User: An aspartate on a loop marks the site where this nanobody is modelled against its target, 4a-hydroxytetrahydrobiopterin dehydratase from Pseudomonadota.

The target sequence is: MPMDSSNSLHNSQCEPCQGNAERLTPAQIKPLLAELEKDWLADTNSMHISRAFSVKGFAKAVQLANVIAWLGDREGHHPDISFGWGYCIVKFTTHDIKGLSVNDFICAAKVDQLIGKAPK

The starting binder is: ELQLVESGGGLVQAGGSLTVSCAASGFIIRNSATGWSRQAPGKERELVAGINIGGSTNYADTVKGRFTISRDNAKNTLYLQMNSLKPEDTAMYYCARSKEYEEVRLFDLVYWGQGTQVTVSG

In silico complex, binder last:
């Protein structure tokens, strides 16, 4: 079934990446990126999307990293996560296709739902 | 849509000061790494200053001690305070968002603004 991309991206399930994931084109990426929080950054080669969170102190960064790691495990689609004092960076890519699949955007939308909007 | 708009350039006498600013839309400067670059006529673009996701700053050797990069989160704006200006600081100044979060280097800068001209006379 095609995924409903309107207001339900975060309600979609990540499909298993068993060699069937389709690498998205820039034209396909644009509307999917528009459904995410505005801080998500797609690289110019459509290899990954990333979002950085500013938080207070180191412990909050570690807590956020653990929550996002738990989400990746639950979905079966794992981000690269890095953090330091005051920040946590989440990066999604689909390694098997060396690019982006719908799963990257589904998981990013679930991160947005779980964490909420970035504070200003 | 991601946009960066530089402003505040102009003509200033050597020894003077000027602040250029960069208004960002489409992303949050506080959650980003950003920087300033410049290009003088007939010269290659060079990094002037960067500020990483954690707030650490870096500067070109030619501007250290004279220029200060900063962010105003409430206005979503990046600043470059330029003091003790020299004629060799004459250039088009560009702000940009870095594709890397922890280090700000020239080749990592993407999403450039239109630039603002700074001209130092004398």
């Amino acid at each position: 079934m095609p995924m409903d991309s309107s207001n339900s991206l975060h309600n979609s399930q990540c499909e298993p990446c068993q060699g069937n994931a389709e690498r998205l084109t820039p034209a396909q990426i644009k509307p999917l990126l528009a459904e995410l929080e505005k801080d998500w950054l797609a690289d110019t080669n459509s290899m990954h999307i990333s979002r950085a969170f500013s938080v207070k102190g180191f412990a909050k960064a570690v807590q956020l990293a653990n929550v996002i790691a738990w989400l990746g495990d639950r979905e079966g689609h794992h981000p690269d996560i890095s953090f330091g004092w005051g920040y946590c960076i989440v990066k999604f890519t689909t390694h098997d296709i060396k690019g982006l699949s719908v799963n990257d955007f589904i998981c990013a939308a679930k991160v947005d739902q779980l964490i909420g909007k970035a504070p200003k | 849509e991601l946009q960066l708009v530089e402003s505040g350039g102009g003509l200033v006498q050597a020894g003077g000061s000027l602040t250029v600013s960069c208004a960002a839309s489409g992303f949050i400067i506080r959650n980003s790494a950003t920087g300033w670059s410049r290009q003088a006529p007939g010269k290659e673009r060079e990094l002037v200053a960067g500020i990483n996701i954690g707030g650490s700053t870096n500067y070109a050797d030619t501007v250290k001690g004279r220029f200060t990069i900063s962010r105003d989160n409430a206005k979503n704006t990046l600043y470059l305070q330029m003091n003790s200006l020299k004629p060799e600081d004459t250039a088009m100044y560009y702000c940009a968002r870095s594709k890397e979060y922890e280090e700000v280097r020239l080749f990592d800068l993407v999403y450039w603004g239109q630039g603002t001209q700074v001209t130092v006379s004398g």

How do they meet?

Expert: That aspartate, the target's Asp39, hydrogen-bonds with the binder's CDR1 and CDR3 loops. Nearby target strands present Ser50, Ala52, Ser54, Tyr87 and Ile89. All structures and binding effects here are computed predictions, with no experimental measurements behind them.

User: As a first step, is glutamate in place of the binder's Lys99 an upgrade?

Expert: No, it is a predicted downgrade. Lys99, in CDR3, only grazes the target's Leu41, and the glutamate variant cannot be placed reliably on the target. So faint a contact does not explain the loss.

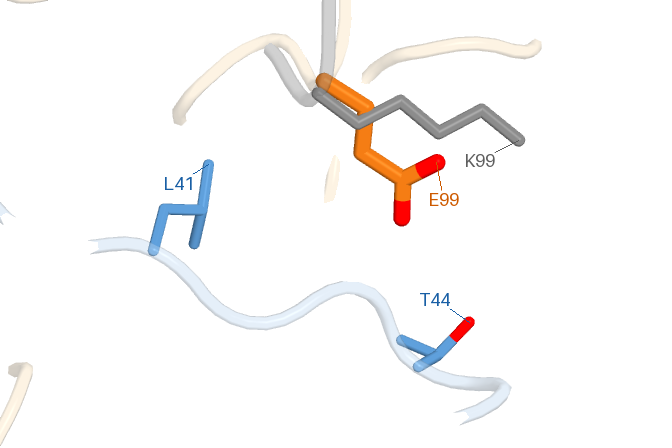
Glutamate (orange) in place of the binder's Lys99 (gray), overlaid on the earlier pose, with target Leu41 and Thr44 in blue. Throughout, dashed lines are the polar contacts of just the one model drawn; the text counts only contacts that most of the models share.

User: True or false: phenylalanine in place of Lys99 weakens the binder.

Expert: True, predicted binding is weaker. An aromatic ring replaces the flexible, charged chain that brushes the target's Leu41, and no dependable complex emerges to show why that hurts. The starting design stays.

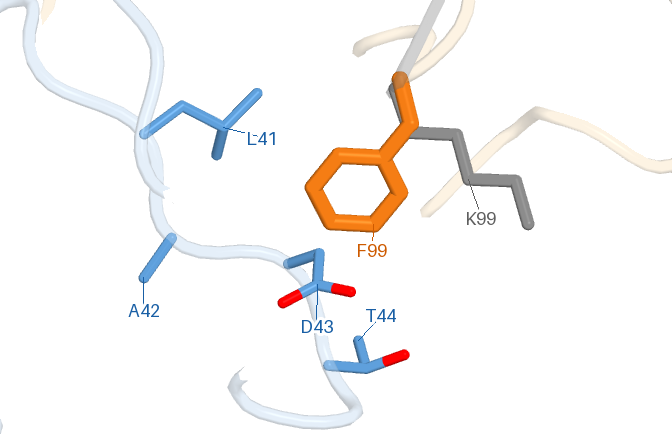
Phenylalanine in place of Lys99, overlaid on the earlier pose, with target Leu41, Ala42, Asp43 and Thr44.

User: Would leucine in place of the binder's Ile53 be expected to raise or lower binding?

Expert: Lower it, most likely. Ile53, in CDR2, rests against the target's Ala52 and Tyr87, while the leucine variant has no trustworthy placement. Both side chains are hydrophobic and equal in size, so isoleucine's branching near the backbone may fit these strands better.

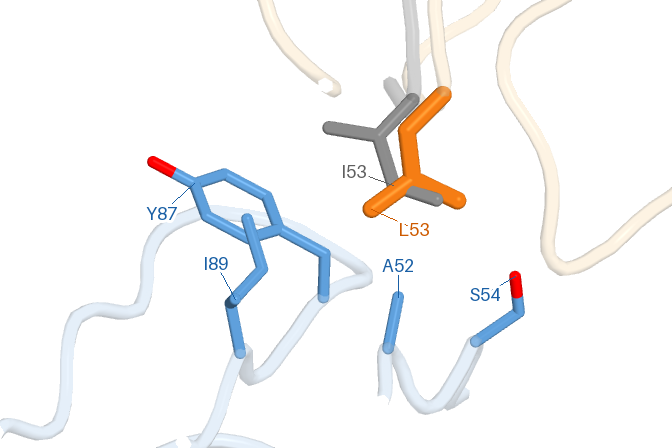
Leucine in place of Ile53, with target Ala52, Ser54, Tyr87 and Ile89.

User: Is valine in place of the binder's Ile28 an upgrade?

Expert: Yes, a predicted upgrade, and it becomes the best design so far. In CDR1, Ile28 lies against the target's Lys38 and Asp39, with its backbone hydrogen-bonded to Asp39. Valine keeps the Asp39 contacts but lets go of Lys38. Elsewhere, binder Glu100 gains a salt bridge to target Lys91, and binder Glu102 meets target Ile89. The smaller side chain may let the whole binder settle differently.

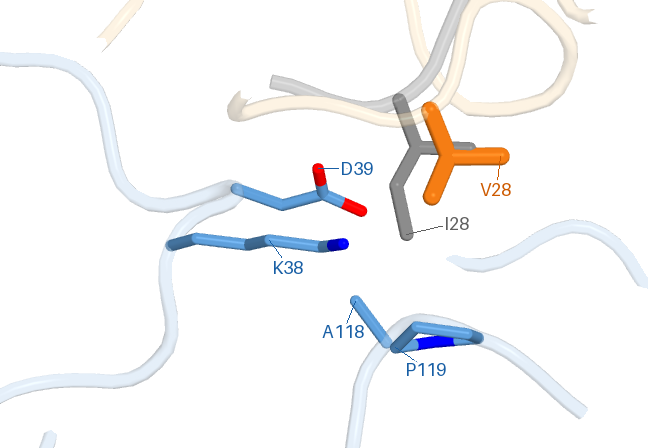
Valine in place of Ile28, with target Lys38, Asp39, Ala118 and Pro119.

User: True or false: with Val28 carried forward, glutamate in place of Lys99 weakens the binder.

Expert: False, it is predicted to bind more strongly, and the mutation is kept. In this background Lys99 hydrogen-bonds to the target's Thr44. Glutamate bonds to both the side chain and backbone of Thr44 and nestles against that residue and Asp43, while binder Glu102 gains close contact with target Tyr87. These gains seem to outweigh the nearby negative charge of Asp43. The same mutation hurts the starting design, so its value apparently depends on how the binder sits.

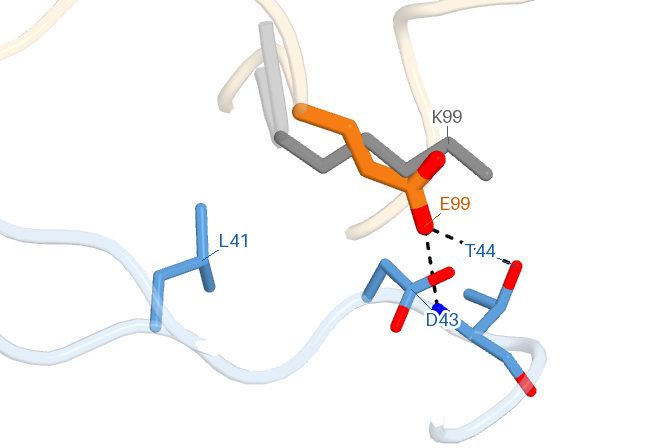
Glutamate in place of Lys99, with target Leu41, Asp43 and Thr44.

User: Relative to the best design so far, now carrying Val28 and Glu99, would tryptophan in place of Tyr101 raise or lower binding?

Expert: Lower it, and by a lot, the prediction says. Tyr101, in CDR3, hydrogen-bonds to the target's Ser50 and lies across Ser50, Ala52 and Ile89. With tryptophan, the binder's position becomes uncertain. The larger ring lacks the hydroxyl and may fit this patch poorly.

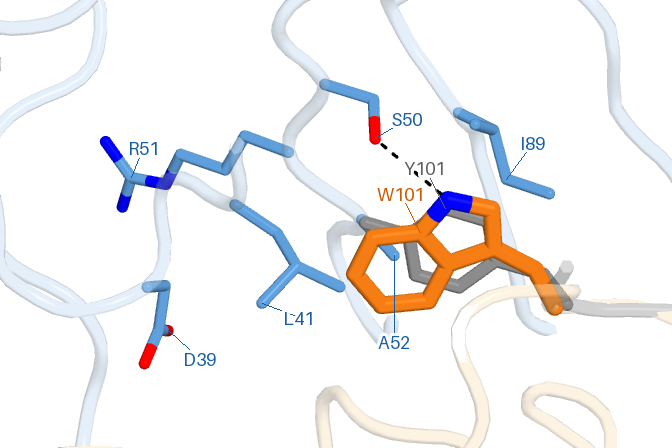
Tryptophan in place of Tyr101, with target Asp39, Leu41, Ser50, Arg51, Ala52 and Ile89.

User: Is arginine in place of Tyr101 an upgrade?

Expert: No, a large predicted downgrade. No reliable arrangement replaces tyrosine's hold on the target's Ser50, Ala52 and Ile89. Arginine can donate hydrogen bonds, but its charge probably suits the nonpolar alanine and isoleucine badly.

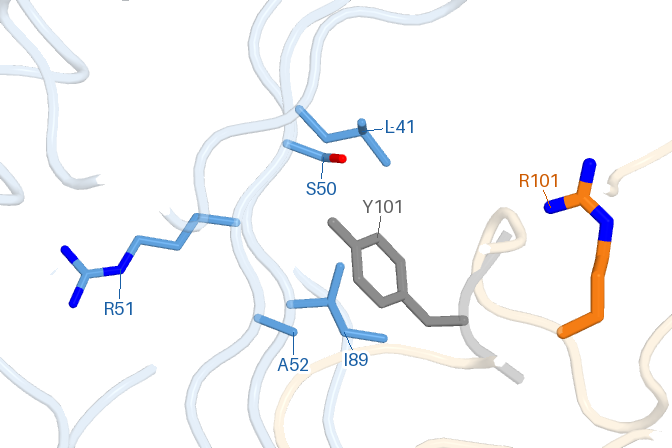
Arginine in place of Tyr101, overlaid on the earlier pose, with target Leu41, Ser50, Arg51, Ala52 and Ile89.

User: True or false: isoleucine in place of Tyr101 weakens the binder.

Expert: True, computed binding is far weaker, with no convincing complex. Isoleucine is hydrophobic, but its side chain cannot hydrogen-bond to the target's Ser50. Taken together, the replacements suggest that this patch needs tyrosine's combination of a flat ring and a polar tip.

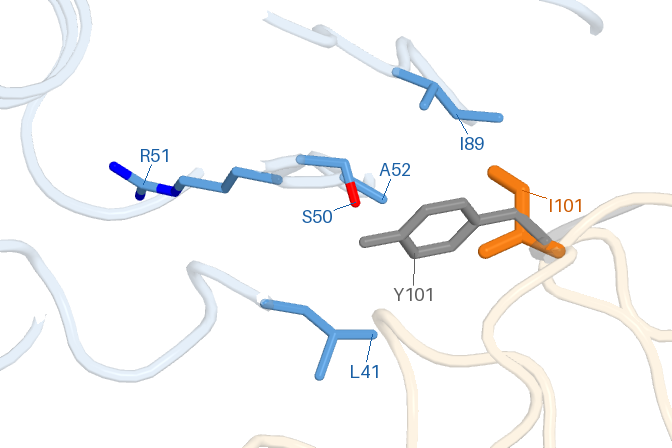
Isoleucine in place of Tyr101, overlaid on the earlier pose, with target Leu41, Ser50, Arg51, Ala52 and Ile89.

User: Would isoleucine in place of the binder's Asn31 raise or lower binding?

Expert: It is expected to lower it sharply. Asn31, in CDR1, links the target's loop and strand, hydrogen-bonding to Asp39 and to both the side chain and backbone of Ser54. The isoleucine variant finds no clear seat, plausibly because a hydrocarbon cannot make the amide's bonds.

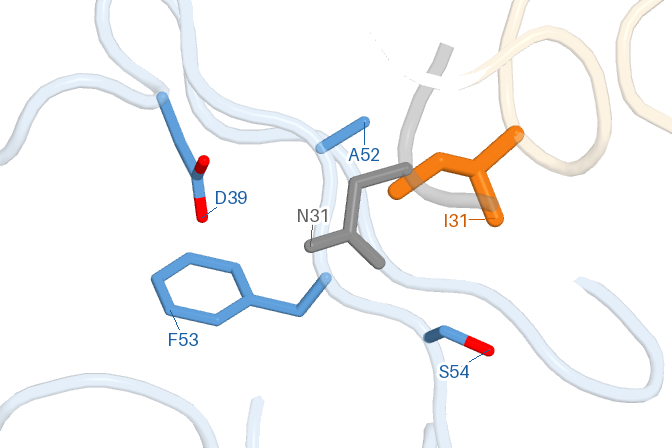
Isoleucine in place of Asn31, with target Asp39, Ala52, Phe53 and Ser54.

User: Is threonine in place of the binder's Ile53 an upgrade?

Expert: No, this step is a steep predicted downgrade. Isoleucine covers the target's Ala52 and Tyr87, whereas the threonine variant cannot be positioned with confidence. Threonine keeps the branching but is smaller and polar. Alongside leucine, it suggests that both shape and hydrophobic bulk matter here.

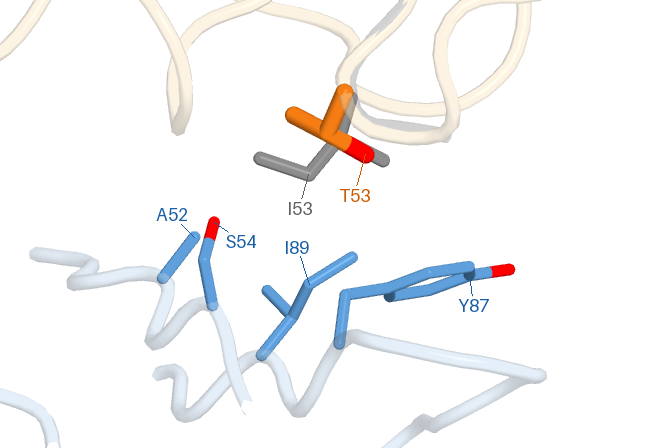
Threonine in place of Ile53, overlaid on the earlier pose, with target Ala52, Ser54, Tyr87 and Ile89.

User: True or false: tyrosine in place of the binder's Arg30 weakens binding.

Expert: True, it is modelled as much weaker. Arg30, in CDR1, leans on the target's Ser54 and hydrogen-bonds to it through its own backbone. Tyrosine leaves the complex ill defined, perhaps because its large, rigid ring disturbs that close approach.

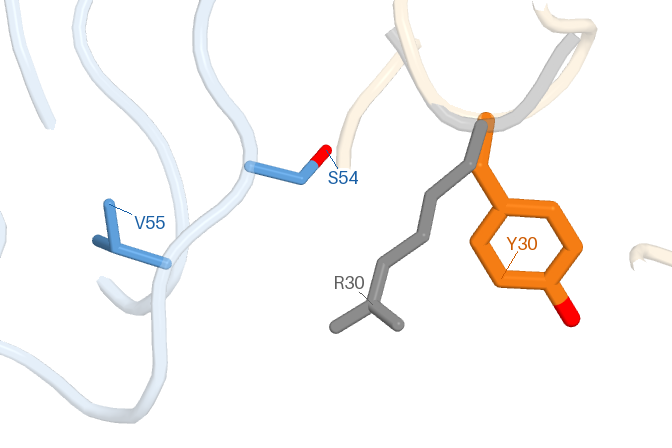
Tyrosine in place of Arg30, overlaid on the earlier pose, with target Ser54 and Val55.

User: Would histidine in place of Arg30 raise or lower binding?

Expert: Neither; predicted binding is about the same, so the mutation is not carried forward. Histidine keeps the backbone hydrogen bond to the target's Ser54 but no longer leans on that residue. The backbone bond may therefore matter more than the side chain's touch.

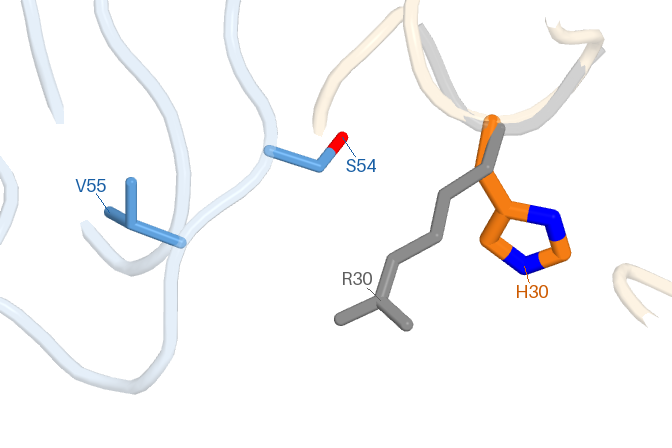
Histidine in place of Arg30, with target Ser54 and Val55.

User: Is lysine in place of Arg30 an upgrade?

Expert: Yes, a computed upgrade, and Lys30 joins Val28 and Glu99 in the best design so far. Like arginine, lysine rests against the target's Ser54 and makes the backbone hydrogen bond, so the contacts do not explain the gain. Its slimmer tip may simply be easier to accommodate.

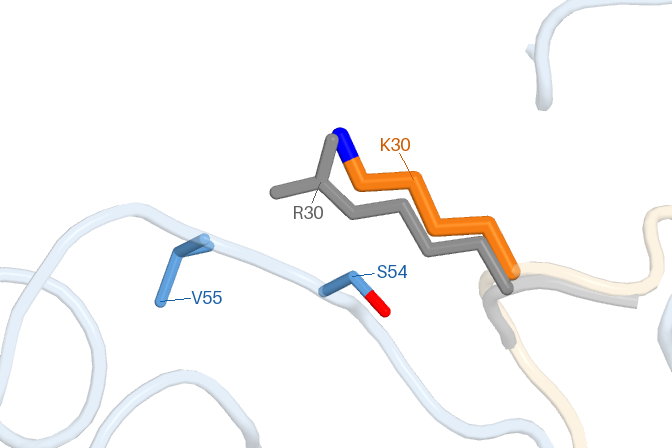
Lysine in place of Arg30, with target Ser54 and Val55.

User: True or false: tyrosine in place of the binder's Arg97 weakens binding.

Expert: True, it is predicted to become far weaker. Arg97, in CDR3, hydrogen-bonds to the backbone of the target's Asp39 and lies along Leu41. The tyrosine variant yields no credible placement. A stiff ring probably cannot reproduce arginine's flexible reach to that backbone.

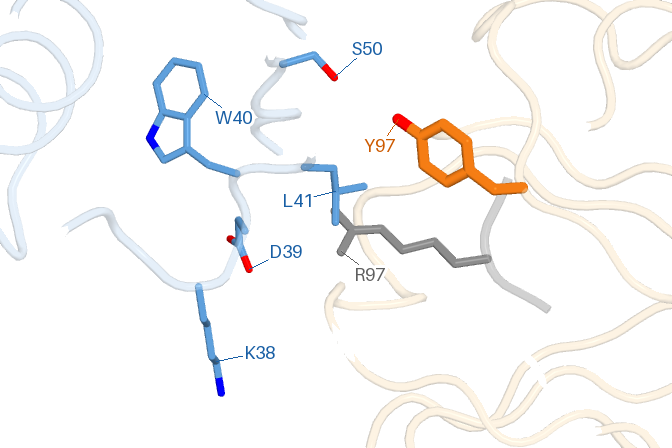
Tyrosine in place of Arg97, with target Lys38, Asp39, Trp40, Leu41 and Ser50.

User: Would serine in place of Arg97 raise or lower binding?

Expert: Lower it greatly, according to the prediction, so arginine stays. How this variant would sit is unresolved, but serine is probably too short either to reach the target's Asp39 backbone or to cover Leu41 as arginine does.

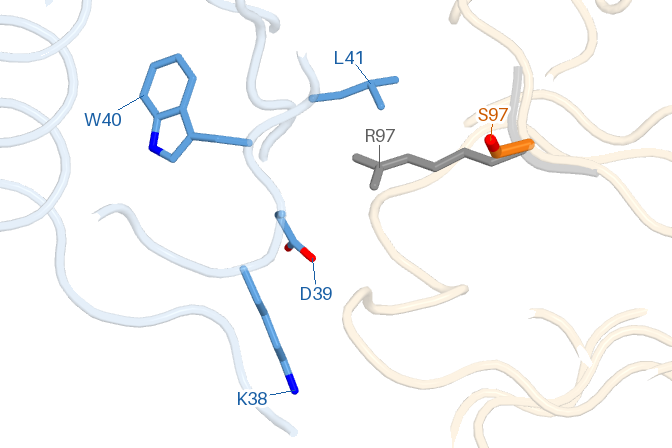
Serine in place of Arg97, overlaid on the earlier pose, with target Lys38, Asp39, Trp40 and Leu41.

User: Which design comes out best overall?

Expert: The one with valine in place of Ile28, lysine in place of Arg30 and glutamate in place of Lys99. Its predicted binding is far better than the starting design's, though confidence in the modelled interface is only moderate.

Its sequence is: ELQLVESGGGLVQAGGSLTVSCAASGFVIKNSATGWSRQAPGKERELVAGINIGGSTNYADTVKGRFTISRDNAKNTLYLQMNSLKPEDTAMYYCARSEEYEEVRLFDLVYWGQGTQVTVSG

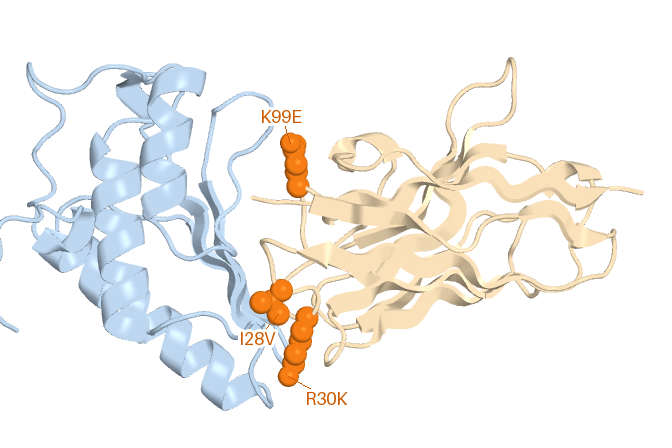
The whole final complex, target pale blue and binder pale orange, with the side chains that differ from the start as orange spheres.

User: What does this target want from a binder?

Expert: The predictions favor an interface built on the binder's Asn31, Ile53, Arg97 and Tyr101. That means a small amide bridging the target's Asp39 and Ser54, a branched hydrophobic chain on its Ala52 and Tyr87, a long hydrogen-bond donor reaching past its Leu41 to the Asp39 backbone, and a hydroxyl-bearing ring over its Ser50, Ala52 and Ile89.

Around that core, they favor compact valine at binder position 28 and lysine at 30, both hydrogen-bonding through their backbones. Glutamate at 99 suits the target's Thr44, but helps only once Val28 is present.

They argue against tyrosine at binder positions 30 or 97, a nonpolar side chain at 31 or a short one at 97. Even conservative swaps, such as leucine at 53 or tryptophan at 101, are predicted to cost binding.